Engineer: A tyrosine on one of the target's strands lies between a run of nonpolar residues and a patch rich in charges. The target is a YhcH/YjgK/YiaL family protein from Colibacter massiliensis, possibly one domain of it.

Target sequence: MYIGDLKQWEREEDNLPDYIKPWLQKLASARLDALPPDRYDLGNGNYLNIDEAVTLPAIRRQTECHRLYADVQILLEGEEIIGWQPLCDLGEMTKDNGAKDAYFYNPPVEKDRKIVMRRKRTFVVFFPSDGHRCLCAPTGGSGAVRKAVLKVKLPAGE

Starting minibinder: MSEEEEEEEKYRLAEALFRLIRRRFPHYEAGYYRDYDDYDDYYDYYPEPSDSTLRRAREILLSLVIGDDYDLEEARRMIRRLQ

Predicted structure:
């Protein structure tokens, strides 16, 4: 897992794999709020989801991981907490949606490392070993969010 | 046109195109609010639009916002078509 700041993307890129680096400048300079909610094909297996969703209490959210993609997630509007746990701590898989490259788990919420997403500032990179419980509500309760989820295809032999 | 002027024009056209898409296709919705306990529906929320003009307009919009190969004249033509 990597947590960075889009306002410092030039500094952040040196800490990231080569297959992630090209995206930071684009994400930092892009006006992603001009894209309506959709899945956008970026070529070479990469795609961008612009999502509108509602947060829920963390106990009602599942943790997921991916095997073929890394996630780059950015909050555009609203408030979101993301819970993180390493894959080895997630326990038994509760749902296999491998056709969509999504594998779900229900680990104890109290073991989450909490990521407070700063609107248009925080970017988080989730690799295959990163279990992430997305769309968790902050203390103030559930609310609407708008977010970007960039799916970066992992290089062969990773 | 300077690089700064081109960048400003790019985003001006993207904003205009976004507004026109919403006006001309008001019943098209992708990426709904996710219900709790409904994570499988999240992966089904992005159906391919059947309207070819809408598909092309969204491709042009994507290129203006994050793409490497945008075409400002194509964007202007699409905006005129949707007005």
């Amino acid at each position: 897992m990597y947590i960075g700041d889009l306002k410092q993307w030039e500094r952040e890129e040196d800490n990231l794999p080569d297959y992630i680096k090209p995206w930071l400048q684009k994400l930092a300079s892009a006006r992603l709020d001009a894209l309506p909610p959709d899945r956008y094909d970026l070529g070479n297996g990469n795609y961008l989801n612009i999502d509108e969703a509602v947060t829920l209490p963390a106990i009602r959210r599942q943790t997921e991981c991916h095997r073929l993609y890394a996630d780059v997630q950015i909050l555009l509007e609203g408030e979101e907490i993301i819970g993180w746990q390493p894959l080895c701590d997630l326990g038994e898989m509760t749902k296999d949606n491998g056709a969509k490259d999504a594998y779900f788990y229900n680990p104890p919420v109290e073991k989450d490392r909490k990521i407070v997403m700063r609107r248009k500032r925080t970017f988080v990179v989730f690799f295959p070993s990163d279990g992430h419980r997305c769309l968790c509500a902050p203390t103030g309760g559930s609310g609407a969010v708008r977010k970007a989820v960039l799916k970066v295809k992992l290089p062969a032999g990773e | 046109m300077s690089e700064e002027e081109e960048e400003e024009e790019k985003y001006r056209l993207a904003e205009a195109l976004f507004r026109l898409i919403r006006r001309r296709f008001p019943h098209y919705e992708a990426g709904y609010y996710r219900d709790y306990d409904d994570y499988d529906d999240y992966y089904d929320y992005y159906p391919e639009p059947s309207d070819s003009t809408l598909r092309r307009a969204r491709e042009i919009l994507l290129s203006l916002v994050i793409g490497d190969d945008y075409d400002l004249e194509e964007a202007r033509r699409m905006i005129r078509r949707l007005q």

Analyst: That tyrosine is the target's Tyr40. Every structure and binding outcome here is computed, not measured.

Engineer: The first trial is I66M. Binder Ile66, in helix 3, rests against target Lys26 and Ala30. Does the mutation undermine the baseline?

Analyst: No, predicted binding keeps pace. Methionine retains the Lys26 contact, and one nonpolar chain seems to substitute for another.

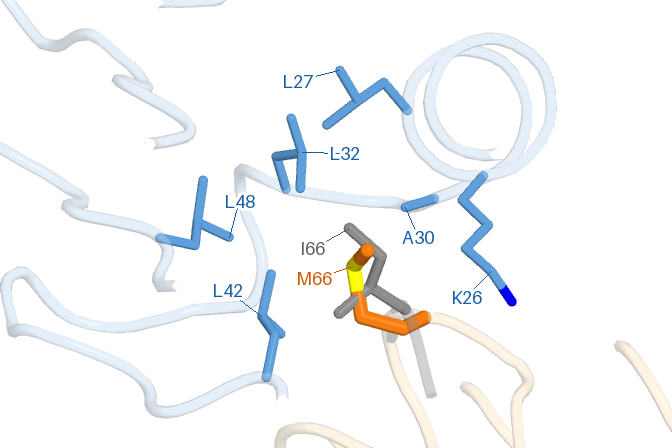
I66M near target Lys26 and Ala30, with the old side chain gray, the new one orange and target residues blue. Dashes in these pictures mark polar contacts in a single prediction; only those that persist from model to model count as bonds in the text.

Engineer: Binder Tyr32, in a loop, grazes target Glu52. What is the expected effect of Y32R?

Analyst: Essentially none. Despite its complementary charge, arginine only brushes Glu52 and Ala53.

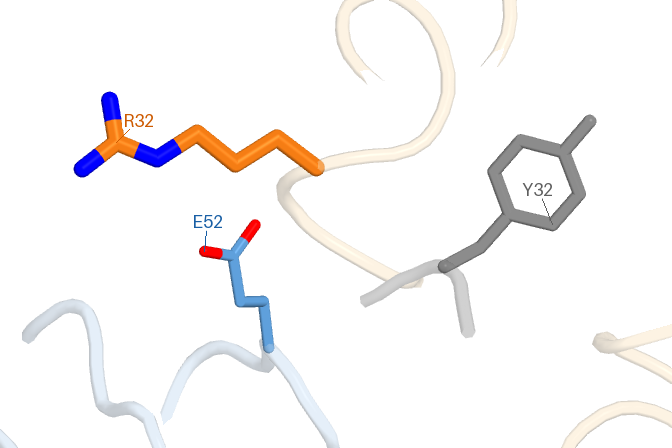
Y32R beside target Glu52, with the old binder overlaid on the new pose.

Engineer: Binder loop residue Gly31 skims target Pro37 and Glu52, Asp37 skims Leu56 and Arg60, and Tyr39 in helix 2 meets Gln62 and Phe104. Is G31E with D37Y and Y39A worth pursuing?

Analyst: Not for binding, which is predicted to stay level. Glu31 finds no steady partner, Tyr37 meets target Val54, and Ala39 hardly reaches Arg61. Gains and losses may cancel.

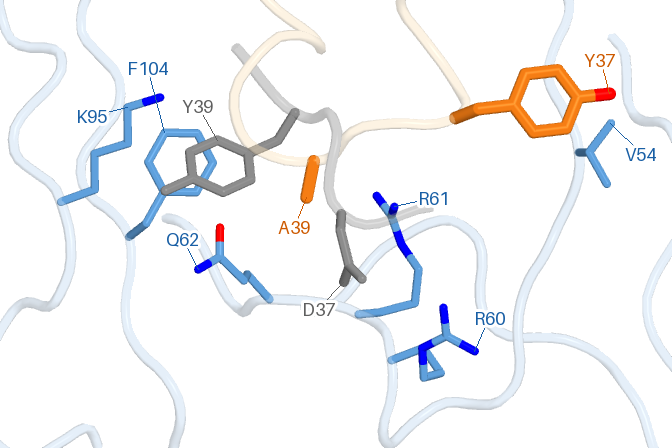
Y39A and D37Y with target Val54, Gln62 and Phe104.

Engineer: Binder Tyr32 grazes target Glu52, neighboring Tyr33 hydrogen-bonds to it backbone to backbone, and Arg58 in helix 3 pairs with Asp38. Do Y32R, Y33V and R58K together weaken or strengthen the association?

Analyst: They strengthen it greatly in the prediction and become the baseline. Arg32 forms a salt bridge with Glu52, Val33 keeps the backbone bond, and binder Gly31 adds another. Lys58 both bridges to and lies against Asp38. The loop may fit the target's strand better, but no single mutation can take the credit, and Y32R alone was neutral.

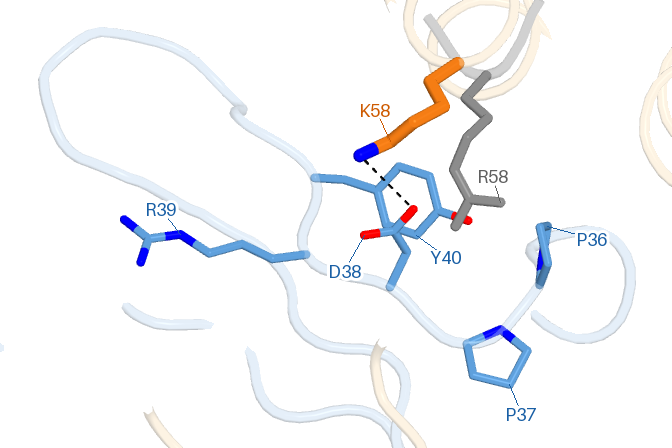
R58K beside target Asp38, Arg39 and Tyr40.

Engineer: Binder Asp44, in helix 2, now only brushes target Lys100. Does D44G undermine the baseline?

Analyst: No, it improves predicted binding and is carried forward. Glycine has no steady target contact. Binder Val33 gains one with target Asp51, Tyr42 moves from Asp51 to Phe104, and Arg32 loses its salt bridge. The benefit may be indirect, as the contacts don't explain it.

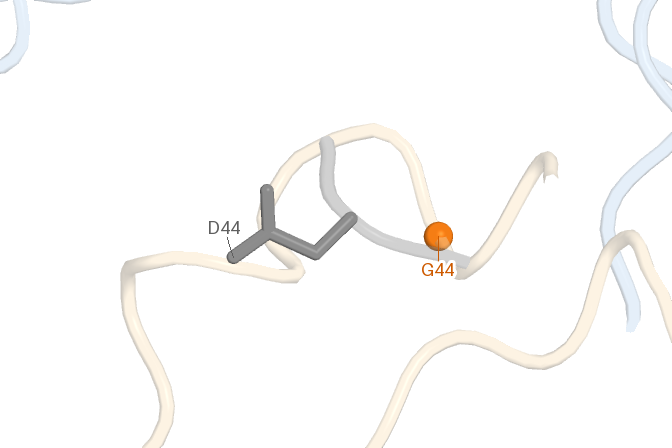
D44G, with the old binder overlaid on the new pose and no target residue close enough to draw.

Engineer: Binder Leu62, in helix 3, nestles against target Leu35, Tyr40 and Leu42. What should L62F do?

Analyst: It is expected to diminish binding sharply. Phenylalanine touches the same residues, but helix 2 loses contacts with target Gln62, Lys100 and Phe104. The ring is probably too bulky here and disturbs the fit elsewhere.

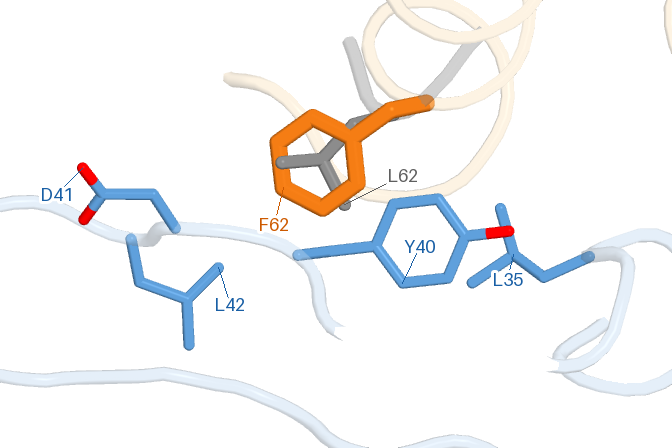
L62F against target Leu35, Tyr40 and Leu42.

Engineer: In this baseline, binder Ile66 lightly touches target Lys26, Leu32, Leu42 and Leu48. Is I66Q worth pursuing?

Analyst: No, predicted binding is far worse. Glutamine only grazes Leu42, and binder Glu8 and Tyr11 lose their bonds to target Arg31. A polar amide likely suits these leucine-rich surroundings poorly.

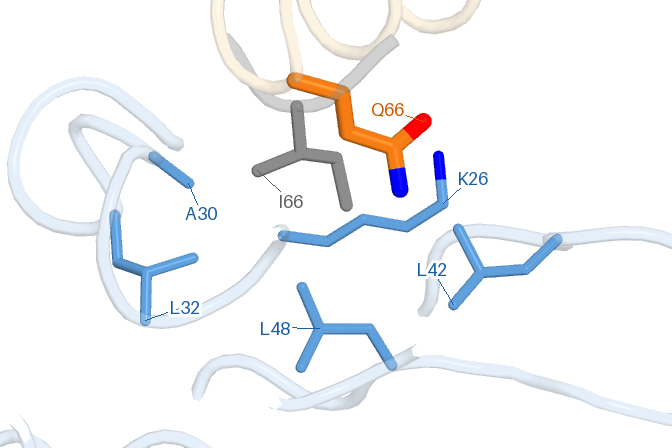
I66Q among target Lys26, Leu32, Leu42 and Leu48.

Engineer: Does I66M, replacing that same lightly touching isoleucine, weaken or strengthen the current association?

Analyst: Neither, by prediction. Methionine brushes the same residues plus target Ala30 and Leu35. Set against glutamine, that suggests nonpolar character matters more here than exact shape.

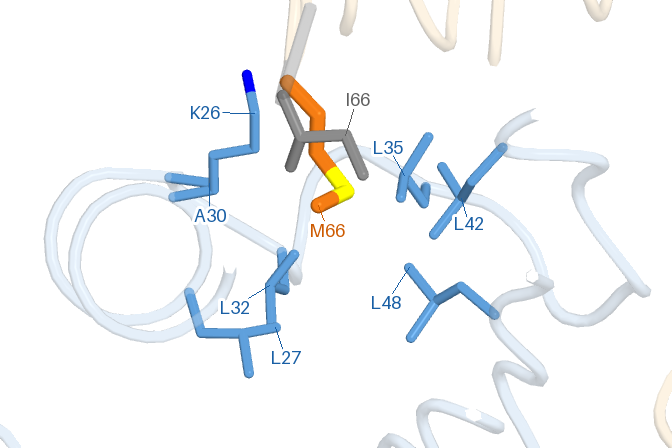
I66M with target Lys26, Ala30 and the surrounding leucines.

Engineer: Binder Tyr11, in helix 1, lies against target Arg31 and hydrogen-bonds to its backbone. Does Y11E undermine the baseline?

Analyst: Yes, predicted binding falls. Glutamate still touches Arg31 but forms no salt bridge, and both the backbone bond and binder Glu8's bridge to Arg31 disappear. Tyrosine's reach and hydroxyl apparently serve better than another negative charge.

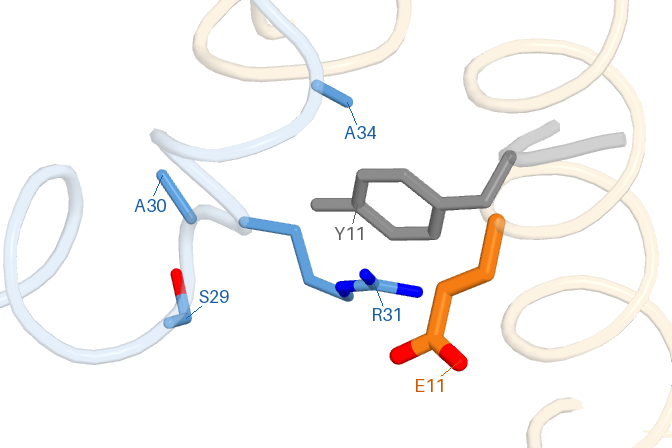
Y11E beside target Arg31 and Ala34.

Engineer: Binder Tyr43, in helix 2, contacts target His66, Lys100, Ala102 and Lys151, with hydrogen bonds to His66 and the backbone of Lys100 and Asp101. What is expected from Y43E?

Analyst: No real change in binding. A salt bridge with Lys100 replaces that whole network, so either it compensates or the network contributes little.

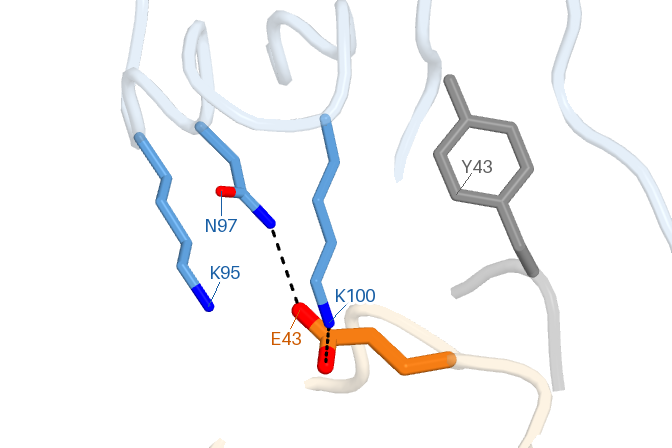
Y43E near target Lys95 and Lys100, with the old binder overlaid on the new pose.

Engineer: Is Y43L, replacing the same well-connected tyrosine, worth pursuing?

Analyst: Not for binding, which again is predicted to hold. Leucine has no steady target contact, and binder Asp40 loses its bridge to target Lys95. That favors the second reading: Tyr43 touches a lot but seems dispensable.

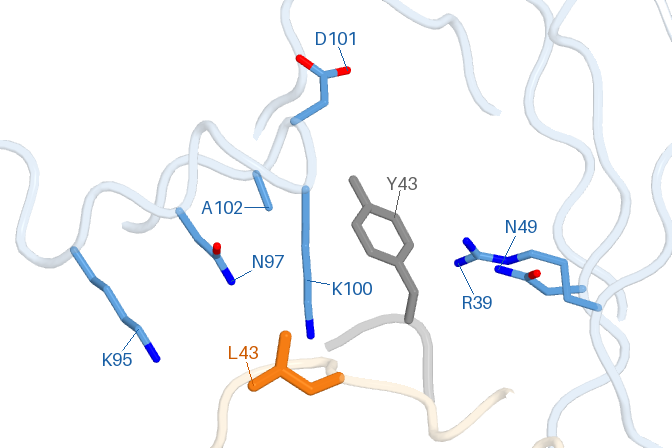
Y43L near target Lys95, Lys100 and Ala102.

Engineer: Binder Val65, in helix 3, sits against target Leu32, Ala34 and Leu35. Does V65A weaken or strengthen the association?

Analyst: It weakens it in the model. Alanine keeps Leu35 and gains a backbone bond with Arg31, but binder Glu8 and Tyr11 lose their bonds to that arginine. Valine's extra methyl groups probably fill space that helps seat both helices.

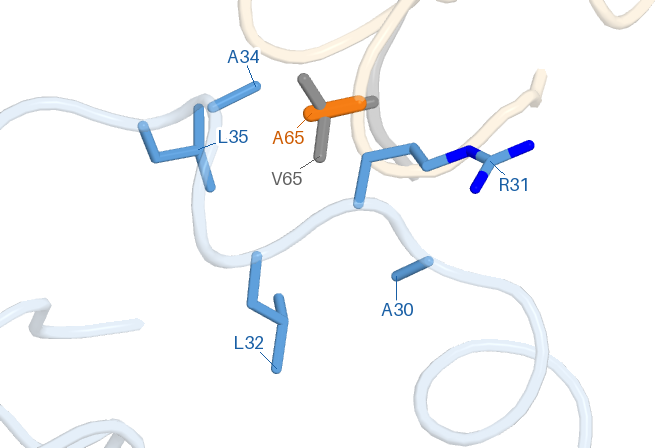
V65A beside target Arg31, Leu32, Ala34 and Leu35.

Engineer: Binder Arg32 now just grazes target Glu52. Does R32V undermine the baseline?

Analyst: No, predicted binding holds steady. Valine grazes Glu52 too, so the positive charge seems unnecessary.

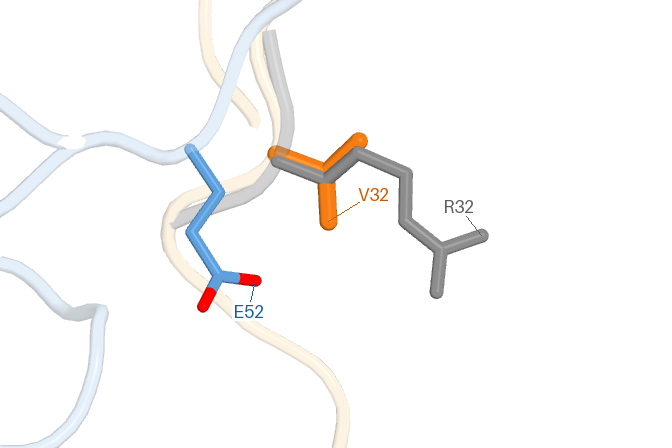
R32V beside target Glu52.

Engineer: Binder Leu61, in helix 3, leans on target Pro36. What is the expected effect of L61A?

Analyst: It is expected to enhance binding, and it joins the baseline. Alanine has no steady target contact, but binder Phe18 and Lys58 now reach target Tyr40, and Lys58 bonds to the backbone of Arg39. Binder Tyr28 lets go of target Asp38. Removing bulk may let the neighbors settle closer.

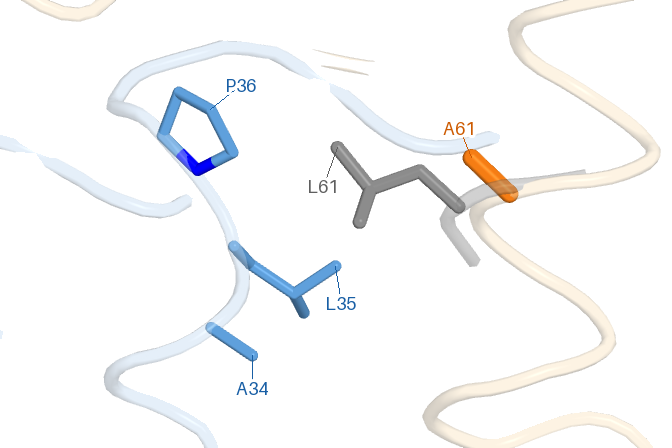
L61A near target Ala34, Leu35 and Pro36.

Engineer: Binder Phe18, in helix 1, contacts target Leu35, Pro36 and Tyr40. Gly31 shares a backbone bond with Glu52, and Tyr39 meets Lys95 and Phe104. Is F18V with G31T and Y39W worth pursuing?

Analyst: No, predicted binding is far worse, and the pose shifts. Val18 keeps only Pro36, Thr31 loses the backbone bond and skims Pro37, and Trp39 retains tyrosine's partners. Lost nonpolar contact or a strained loop could be responsible, but the mutations can't be separated.

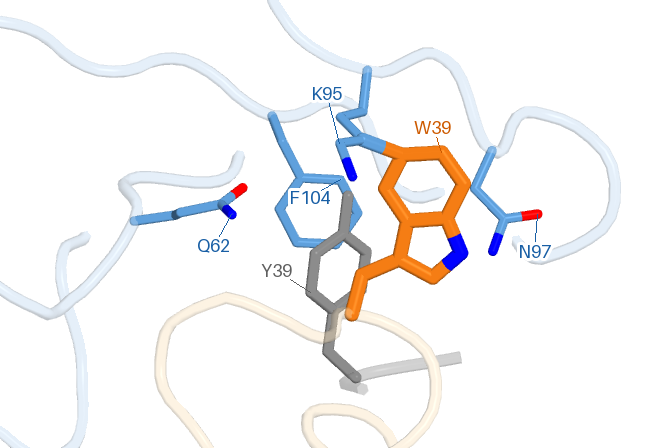
Y39W with target Lys95 and Phe104.

Engineer: Which design is best overall?

Analyst: The one carrying Y32R, Y33V, R58K, D44G and L61A. It is predicted to bind far better than the start, with a confidently modelled interface.

Final sequence: MSEEEEEEEKYRLAEALFRLIRRRFPHYEAGRVRDYDDYDDYYGYYPEPSDSTLRRAKEIALSLVIGDDYDLEEARRMIRRLQ

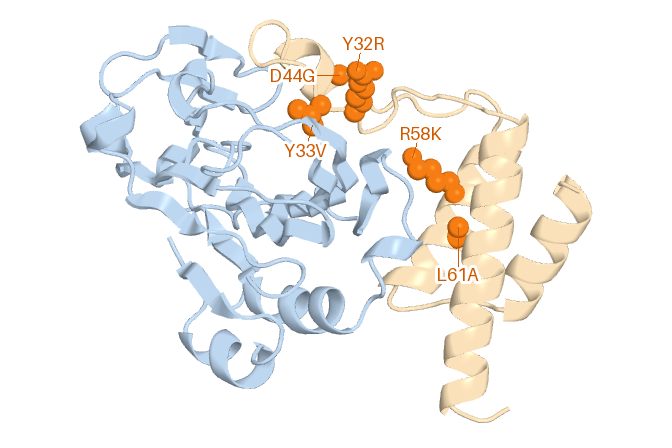
The final complex, with the target pale blue, the binder pale orange and side chains that differ from the start as orange spheres.

Engineer: So what does this target want from a binder?

Analyst: The predictions favor well-sized nonpolar side chains over the target's Leu35, Tyr40 and Leu42 region: binder Leu62, Val65, and isoleucine or methionine at 66, with a small alanine at 61. They also favor Tyr11 against target Arg31, and glycine over aspartate at 44.

Binder Phe18 and Lys58 by target Tyr40, and the backbone bonds from Gly31 and Val33 to target Glu52, belong to the best design, though none is tested alone. Positions 32 and 43 tolerate varied side chains. The changes to avoid, by these predictions, are an aromatic ring at 62, a polar amide at 66, trimming 65 to alanine and swapping Tyr11 for glutamate.